# Fitting a minibinder to a cyclic nucleotide-binding domain

When a protein surface mixes greasy side chains with charged ones, a binder has to cover the first kind without stranding the second away from water. That is the problem posed by this largely helical site on a cyclic nucleotide-binding domain-containing protein from Gammaproteobacteria. Every structure and binding outcome here is computed rather than measured.

The target: MTTENFNISAILQKLPVFAGLSANEYAHIQKICQPARVADGETLFVEGDSSPCMYVLLSGDIQLRTHTHGPIHTLTPGELFGEIGLISQQNRTATAIARAASVLLQIDGDVFQDLLAREPRISFYIMRNITLNLANHIARMNKGDILDFIPTGNH

The starting binder, 68 residues long: MTEREALAAYIDISLRILERGFRYFIELAEERIRREGDTDATRDDREFIEEGREMIESIQALIRIVNQ

A model of the two together, with the target as the first chain:
Amino acid sequence: MTTENFNISAILQKLPVFAGLSANEYAHIQKICQPARVADGETLFVEGDSSPCMYVLLSGDIQLRTHTHGPIHTLTPGELFGEIGLISQQNRTATAIARAASVLLQIDGDVFQDLLAREPRISFYIMRNITLNLANHIARMNKGDILDFIPTGNH
Amino acid sequence: MTEREALAAYIDISLRILERGFRYFIELAEERIRREGDTDATRDDREFIEEGREMIESIQALIRIVNQ
Repeated sequence: MTTENFNISAILQKLPVFAGLSANEYAHIQKICQPARVADGETLFVEGDSSPCMYVLLSGDIQLRTHTHGPIHTLTPGELFGEIGLISQQNRTATAIARAASVLLQIDGDVFQDLLAREPRISFYIMRNITLNLANHIARMNKGDILDFIPTGNH
Repeated sequence: MTEREALAAYIDISLRILERGFRYFIELAEERIRREGDTDATRDDREFIEEGREMIESIQALIRIVNQ
């Protein structure tokens, strides 16, 4: 049995970052995703490190922090992260720490960049969906304090 | 710098990178139309350019908002 992971395909179709893709395009994304796990209390990546991959949180609790500001954002299931350094070819702009055992999808950076070059429609929709997510963050900032969805464990 | 200011800075950088990305895809679509002509084969490219321009306008507005 040379099965694809049917659970991953169904999960991808529900993730906002991949909204608007065709069935064939989801199959391309599925082929480049690898499941990953991080334990409660473990650091997934550190600010300043190289950015070899990006992630989607499937379950658990990942907090983004910077050295200068402490906690800046707590991810919820379905959110993409680690993508900005990969897209911009920059080092990690934040540290990602698991506050609970977490399950992720990992997408290798070189494989993703190759996909972007070969599949402009996939690239367009992913960038569109990231933009919409950032717009939602701005809307939430204008309606309330950033603390409305970021834990205060550093205080 | 506050947590709000840190998140705003992160969003600002992200939006500027995305704007460059959309401009690049528009340039590629325009180049393909120039090479291959305005045909049914390049119809998706024309729609892609229109949507990309709308996204760039939206991004520019978001950058102004996040920097206020």

The binder touches the target with two helices. Each variant is built on the best design so far, the template, and compared with it. Mutations come in pairs, so their separate effects can only be inferred.

## Helix 1 and its neighbor on helix 2

How does a variant with Y to F at position 10 and I to H at position 11 compare with the template? Its predicted affinity falls short. F10 reaches the target's I72, where Y10 has no steady contact. H11 keeps the isoleucine's target partners, L134, H137 and I138, but a polar ring may suit that mostly greasy patch less well.

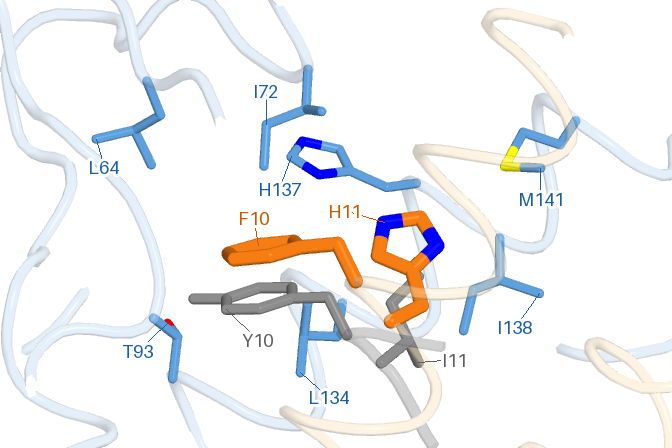
Y to F at position 10 and I to H at position 11 near the target's I72, L134, H137 and I138, with old side chains gray, new ones orange and target residues blue. The close-ups each come from a single predicted structure, whose polar contacts are dashed; the text goes by what most predictions agree on, which may be fewer bonds.

Would A to G at position 8 and S to V at position 14 compromise the binder's hold? Yes, the modelled hold weakens. Position 8 still only grazes the target's M141, position 14 still rests on its I84 and L134, and the binder's R4 even gains a salt bridge to its D145. These contacts don't explain the loss, though glycine and valine both favor helices less than alanine does.

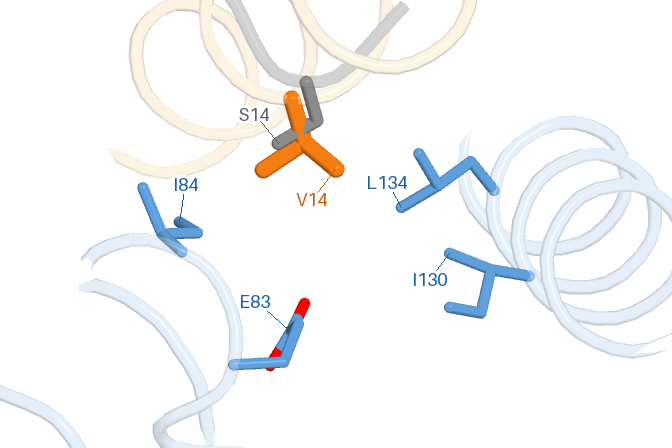
S to V at position 14, with the target's E83, I84, I130 and L134.

Do I to S at position 11 and L to Y at position 62 give the target a stronger partner? No, a far weaker one is predicted. The small serine keeps only the target's I138, letting go of L134 and H137. On helix 2, tyrosine still touches the target's A135 but trades I138 for I150. Both changes plausibly loosen the nonpolar packing in this area.

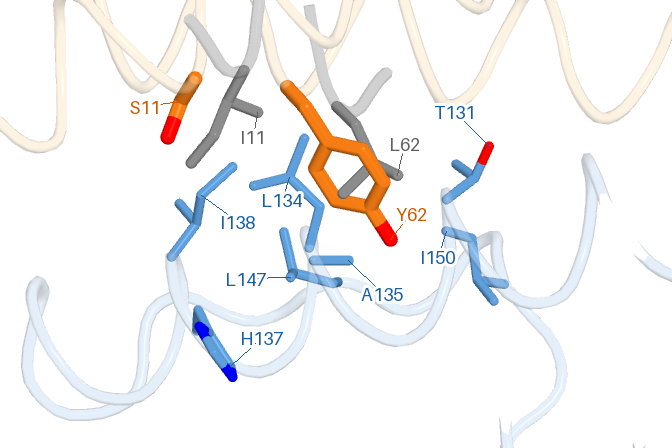
I to S at position 11 and L to Y at position 62, with the target's L134, A135, I138 and I150.

## The two ends of the interface

Is a variant with E to M at position 3 and F to I at position 48 worse at binding? Yes, it is predicted to be worse. M3 finds the target's I72, where glutamate has no lasting contact. I48 still touches the target's P120 and F124, but the binder's F25 loses P120, suggesting that the larger ring at 48 helps hold this cluster together.

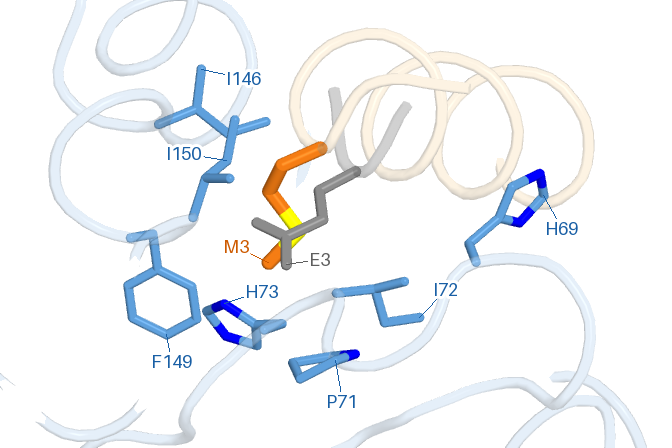
E to M at position 3, with the target's H69, P71 and I72.

Up, down or flat: binding after E to R at position 3 and L to W at position 15? Sharply down in the prediction, with no reliable placement of the binder. In the template, E3 makes no steady contact and L15 lies against the target's L134. Tryptophan may be too bulky there, but without a trustworthy structure that remains a guess.

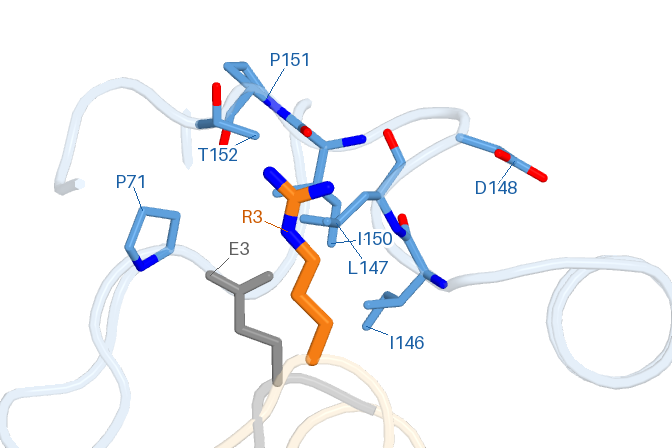
E to R at position 3, with the variant laid onto the template's pose near the target's P71, I146 and I150.

How does F to R at position 25, with E to I at position 51, measure up? It is computed to bind less well. F25 lies across the target's P120, S123 and M127. Arginine gives up P120 and M127 and forms hydrogen bonds to S123 and the L116 backbone, perhaps a poor exchange for buried nonpolar surface. Position 51 touches the target's F124 either way.

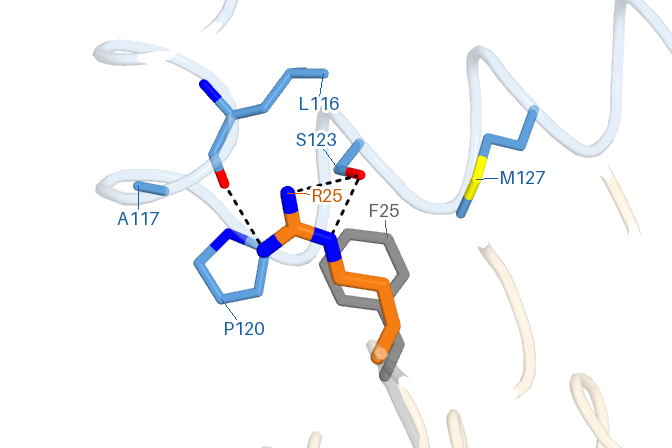
F to R at position 25, with the target's L116, P120, S123 and M127.

## Across the central face

Would L to K at position 7 and I to V at position 17 loosen the binder's grip? Unlikely; the predicted grip tightens, and this variant becomes the template. K7 leans on the target's M141 as leucine does, which lysine's long carbon chain allows. V17 keeps the target's I84 and S88 and adds I87, so the smaller side chain may nestle in more closely.

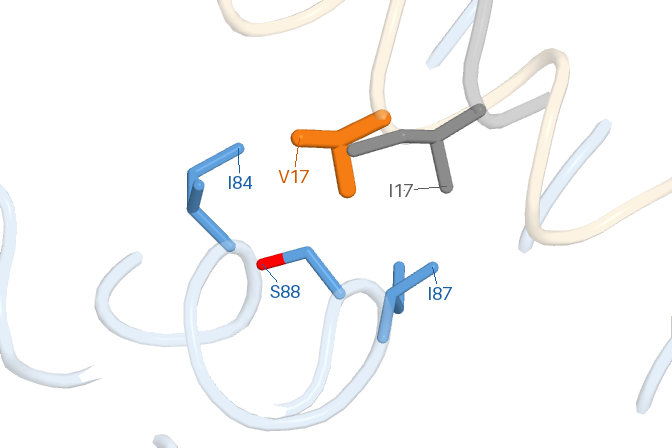
I to V at position 17, with the target's I84, I87 and S88.

Does the target get a stronger partner from R to T at position 20 and L to S at position 62? No, the model gives it a much weaker one. Position 20 loses only glancing contacts with the target's S88 and Q90. The likelier cause is S62, which merely brushes the target's I138, whereas leucine sits against both A135 and I138.

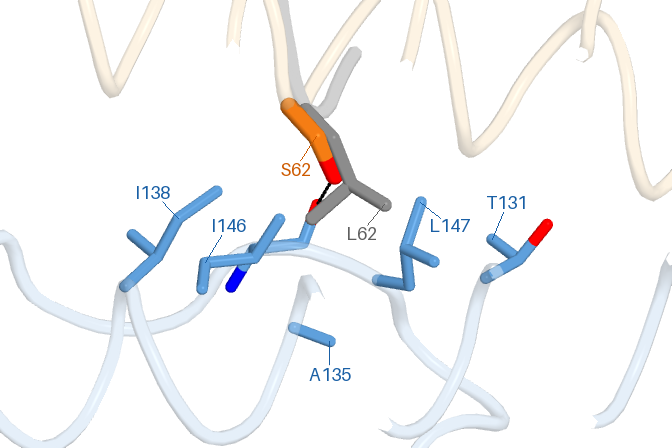
L to S at position 62, with the target's T131, A135 and I138.

Is binding worse with Y to E at position 10 and I to S at position 65? Yes, far worse by prediction. In the current template, Y10 rests on the target's L64, I72 and H73; glutamate abandons all three and just grazes T93. S65 replaces light contacts with a hydrogen bond to the target's N142, but the binder shifts, and its M1 and A6 lose their contacts too. The ring probably helps seat this end of helix 1.

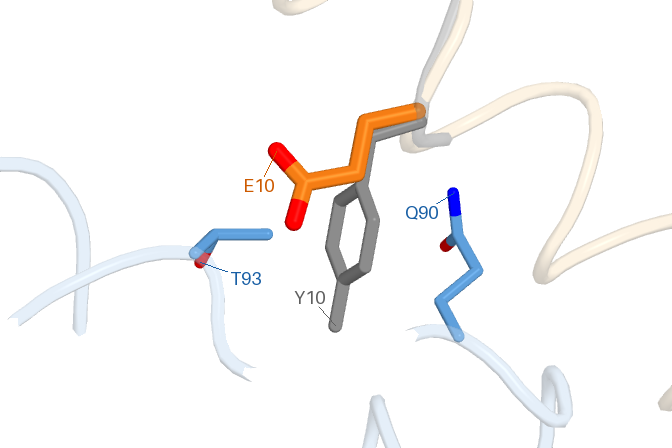
Y to E at position 10 near the target's Q90 and T93, with the old binder laid onto the new pose.

Up, down or flat after F to I at position 22 and L to G at position 62? Predicted binding goes far down. F22 spans the target's F124, M127 and R128, while isoleucine reaches only M127. Glycine, lacking a side chain, barely meets the target's I138 and F149. A few new contacts along helix 1 apparently cannot make up for shrinking two large hydrophobic residues.

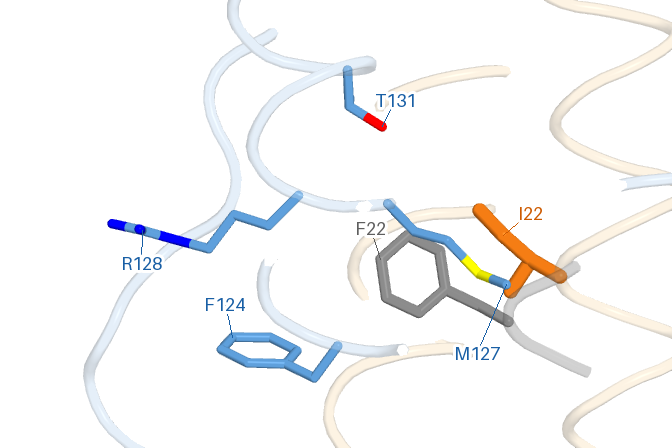
F to I at position 22, with the target's F124, M127, R128 and T131.

Where does a variant with V to F at position 17 and F to I at position 25 stand? Below the template in expected affinity. F17 loses the target's I87, consistent with a spot that prefers something compact. I25 keeps the target's S123, F124 and M127 but misses P120, so greasiness without the ring's reach may not be enough.

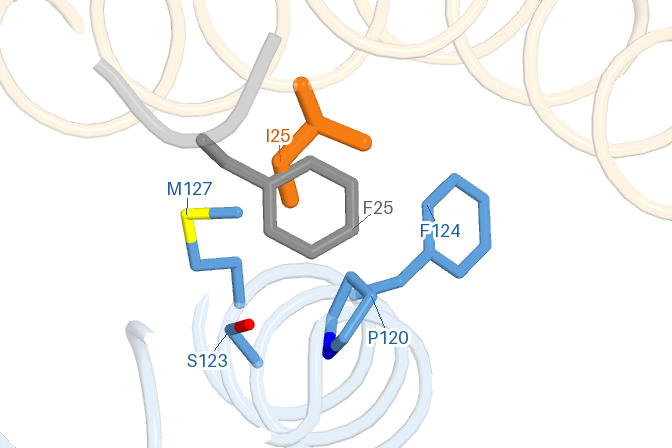
F to I at position 25, with the target's P120, S123, F124 and M127.

Would L to E at position 18 and R to S at position 32 compromise the hold? Yes, a weaker hold is predicted. L18 fits against the target's M127, I130 and T131. Glutamate keeps only I130 and brings its negative charge near the target's E83, which likely repels it. S32 also loses arginine's contact with the target's P120 and its hydrogen bond to the A117 backbone.

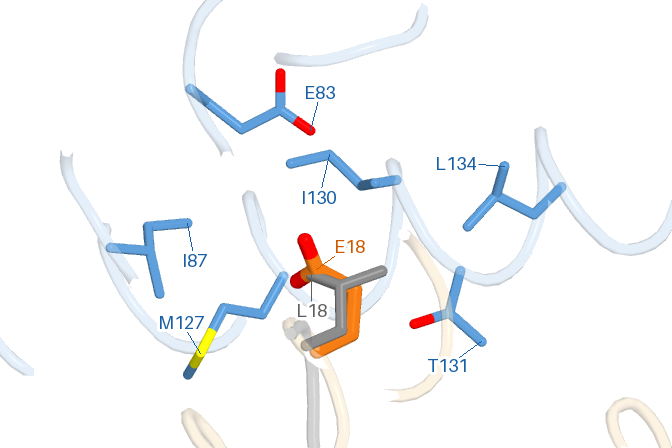
L to E at position 18, with the target's E83, M127, I130 and T131.

Do F to L at position 22 and F to H at position 48 make a stronger partner? No, the computed partner is far weaker. L22 loses the target's R128 and H48 loses its P120. Both still touch the target's F124, but a leucine and a polar ring probably enclose it less well than two phenylalanines.

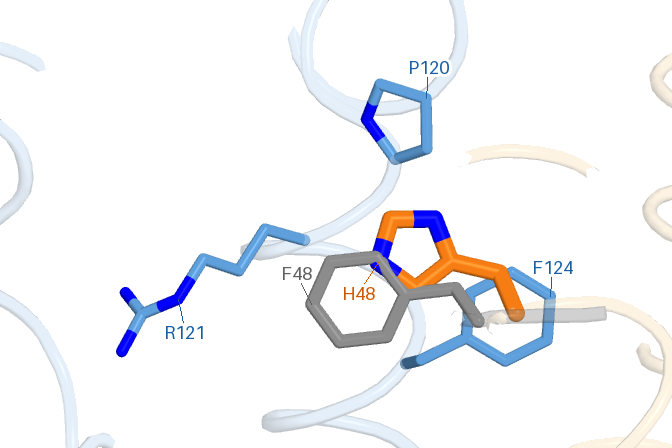
F to H at position 48, with the target's P120, R121 and F124.

## Around the rim

Is a variant with A to I at position 6 and S to R at position 14 worse at binding? No, it is predicted to be better, and it becomes the template. I6 touches the target's H69 as well as alanine's partner, I72. Where serine meets only the target's L134, R14 lies along I84 and L134, forms a salt bridge with E83 and donates a hydrogen bond to the L80 backbone. Arginine seems to serve both the greasy and the charged parts of this site, as the earlier valine cannot.

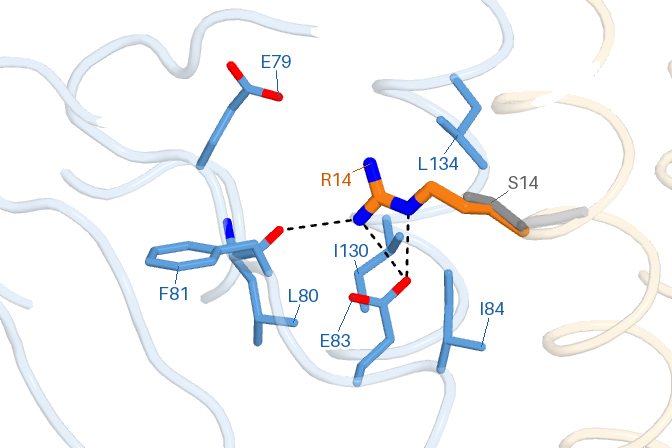
S to R at position 14, with the target's L80, E83, I84 and L134.

Up, down or flat with M to Y at position 1 and R to W at position 32? Down, the model says. Position 1 touches the target's H69 either way. W32 makes no steady contact and, like serine before it, gives up the hydrogen bond to the target's A117 backbone. The binder's Y24 and L28 also lose the target's L116, suggesting that arginine pins down this edge.

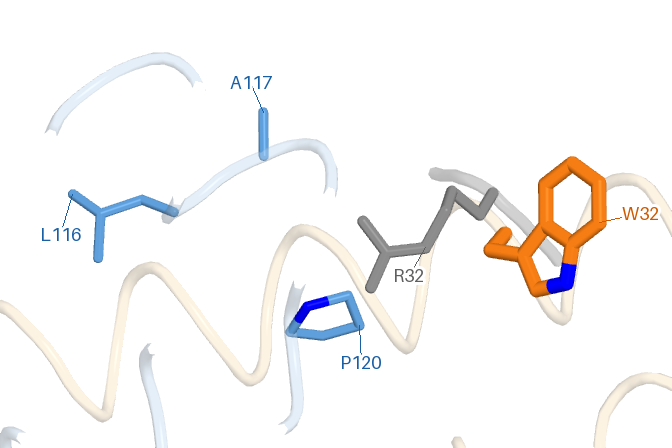
R to W at position 32, with the target's L116, A117 and P120.

How does I to F at position 6, with F to E at position 25, compare? It falls short of the template in predicted affinity. F6 keeps the target's H69 but loses I72. E25 touches the target's L116 and hydrogen bonds to S123, yet leaves P120, F124 and M127, while the binder's R32 loses its backbone bond. As with arginine at 25, polar contacts seem a poor substitute for the ring.

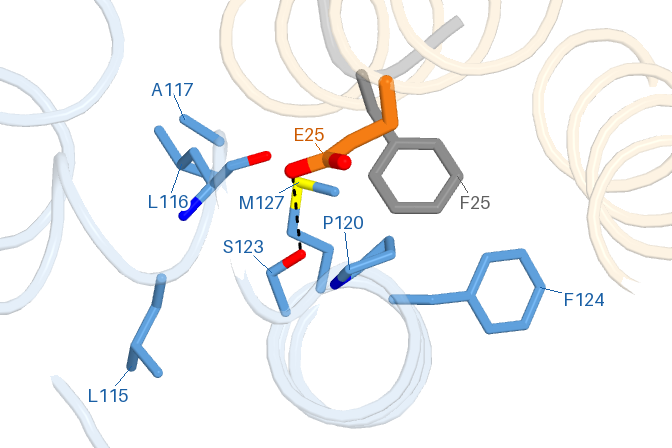
F to E at position 25, with the target's L116, P120, S123, F124 and M127.

## The whole interface

The best design carries four mutations: A to I at position 6, L to K at 7, S to R at 14 and I to V at 17. It is predicted to bind far better than the starting design, with a confidently modelled interface.

Its sequence: MTEREIKAAYIDIRLRVLERGFRYFIELAEERIRREGDTDATRDDREFIEEGREMIESIQALIRIVNQ

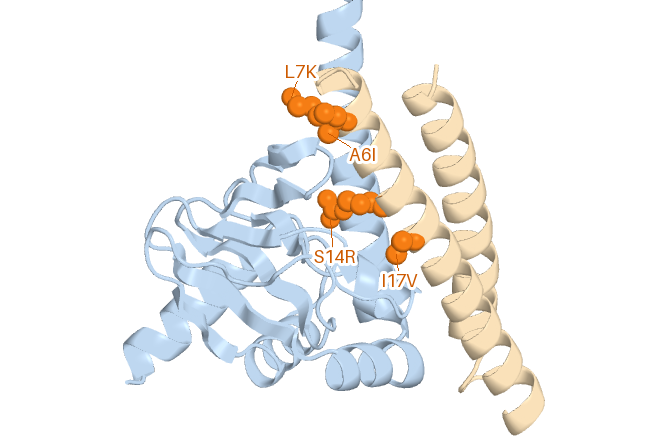
The final complex, with the target pale blue, the binder pale orange and side chains that differ from the start as orange spheres.

The predictions favor a binder that covers the target's long hydrophobic face. That means phenylalanines at binder positions 22, 25 and 48 around the target's P120, F124 and M127, and aliphatic side chains at 11, 15, 18 and 62 along its I130, L134 and I138. They also favor tyrosine at 10 and isoleucine at 6 against the target's I72, and a compact valine at 17 beside its I87.

Charge fits best where a long side chain can reach a partner or water: arginine at binder position 14 for the target's E83, arginine at 32 for its A117 backbone, and lysine at 7 over its M141. With all mutations paired, these preferences remain inferences, but they argue against putting an acid near the target's E83, trading the binder's aromatic rings for hydrogen bonds, or making its L62 either smaller or bulkier.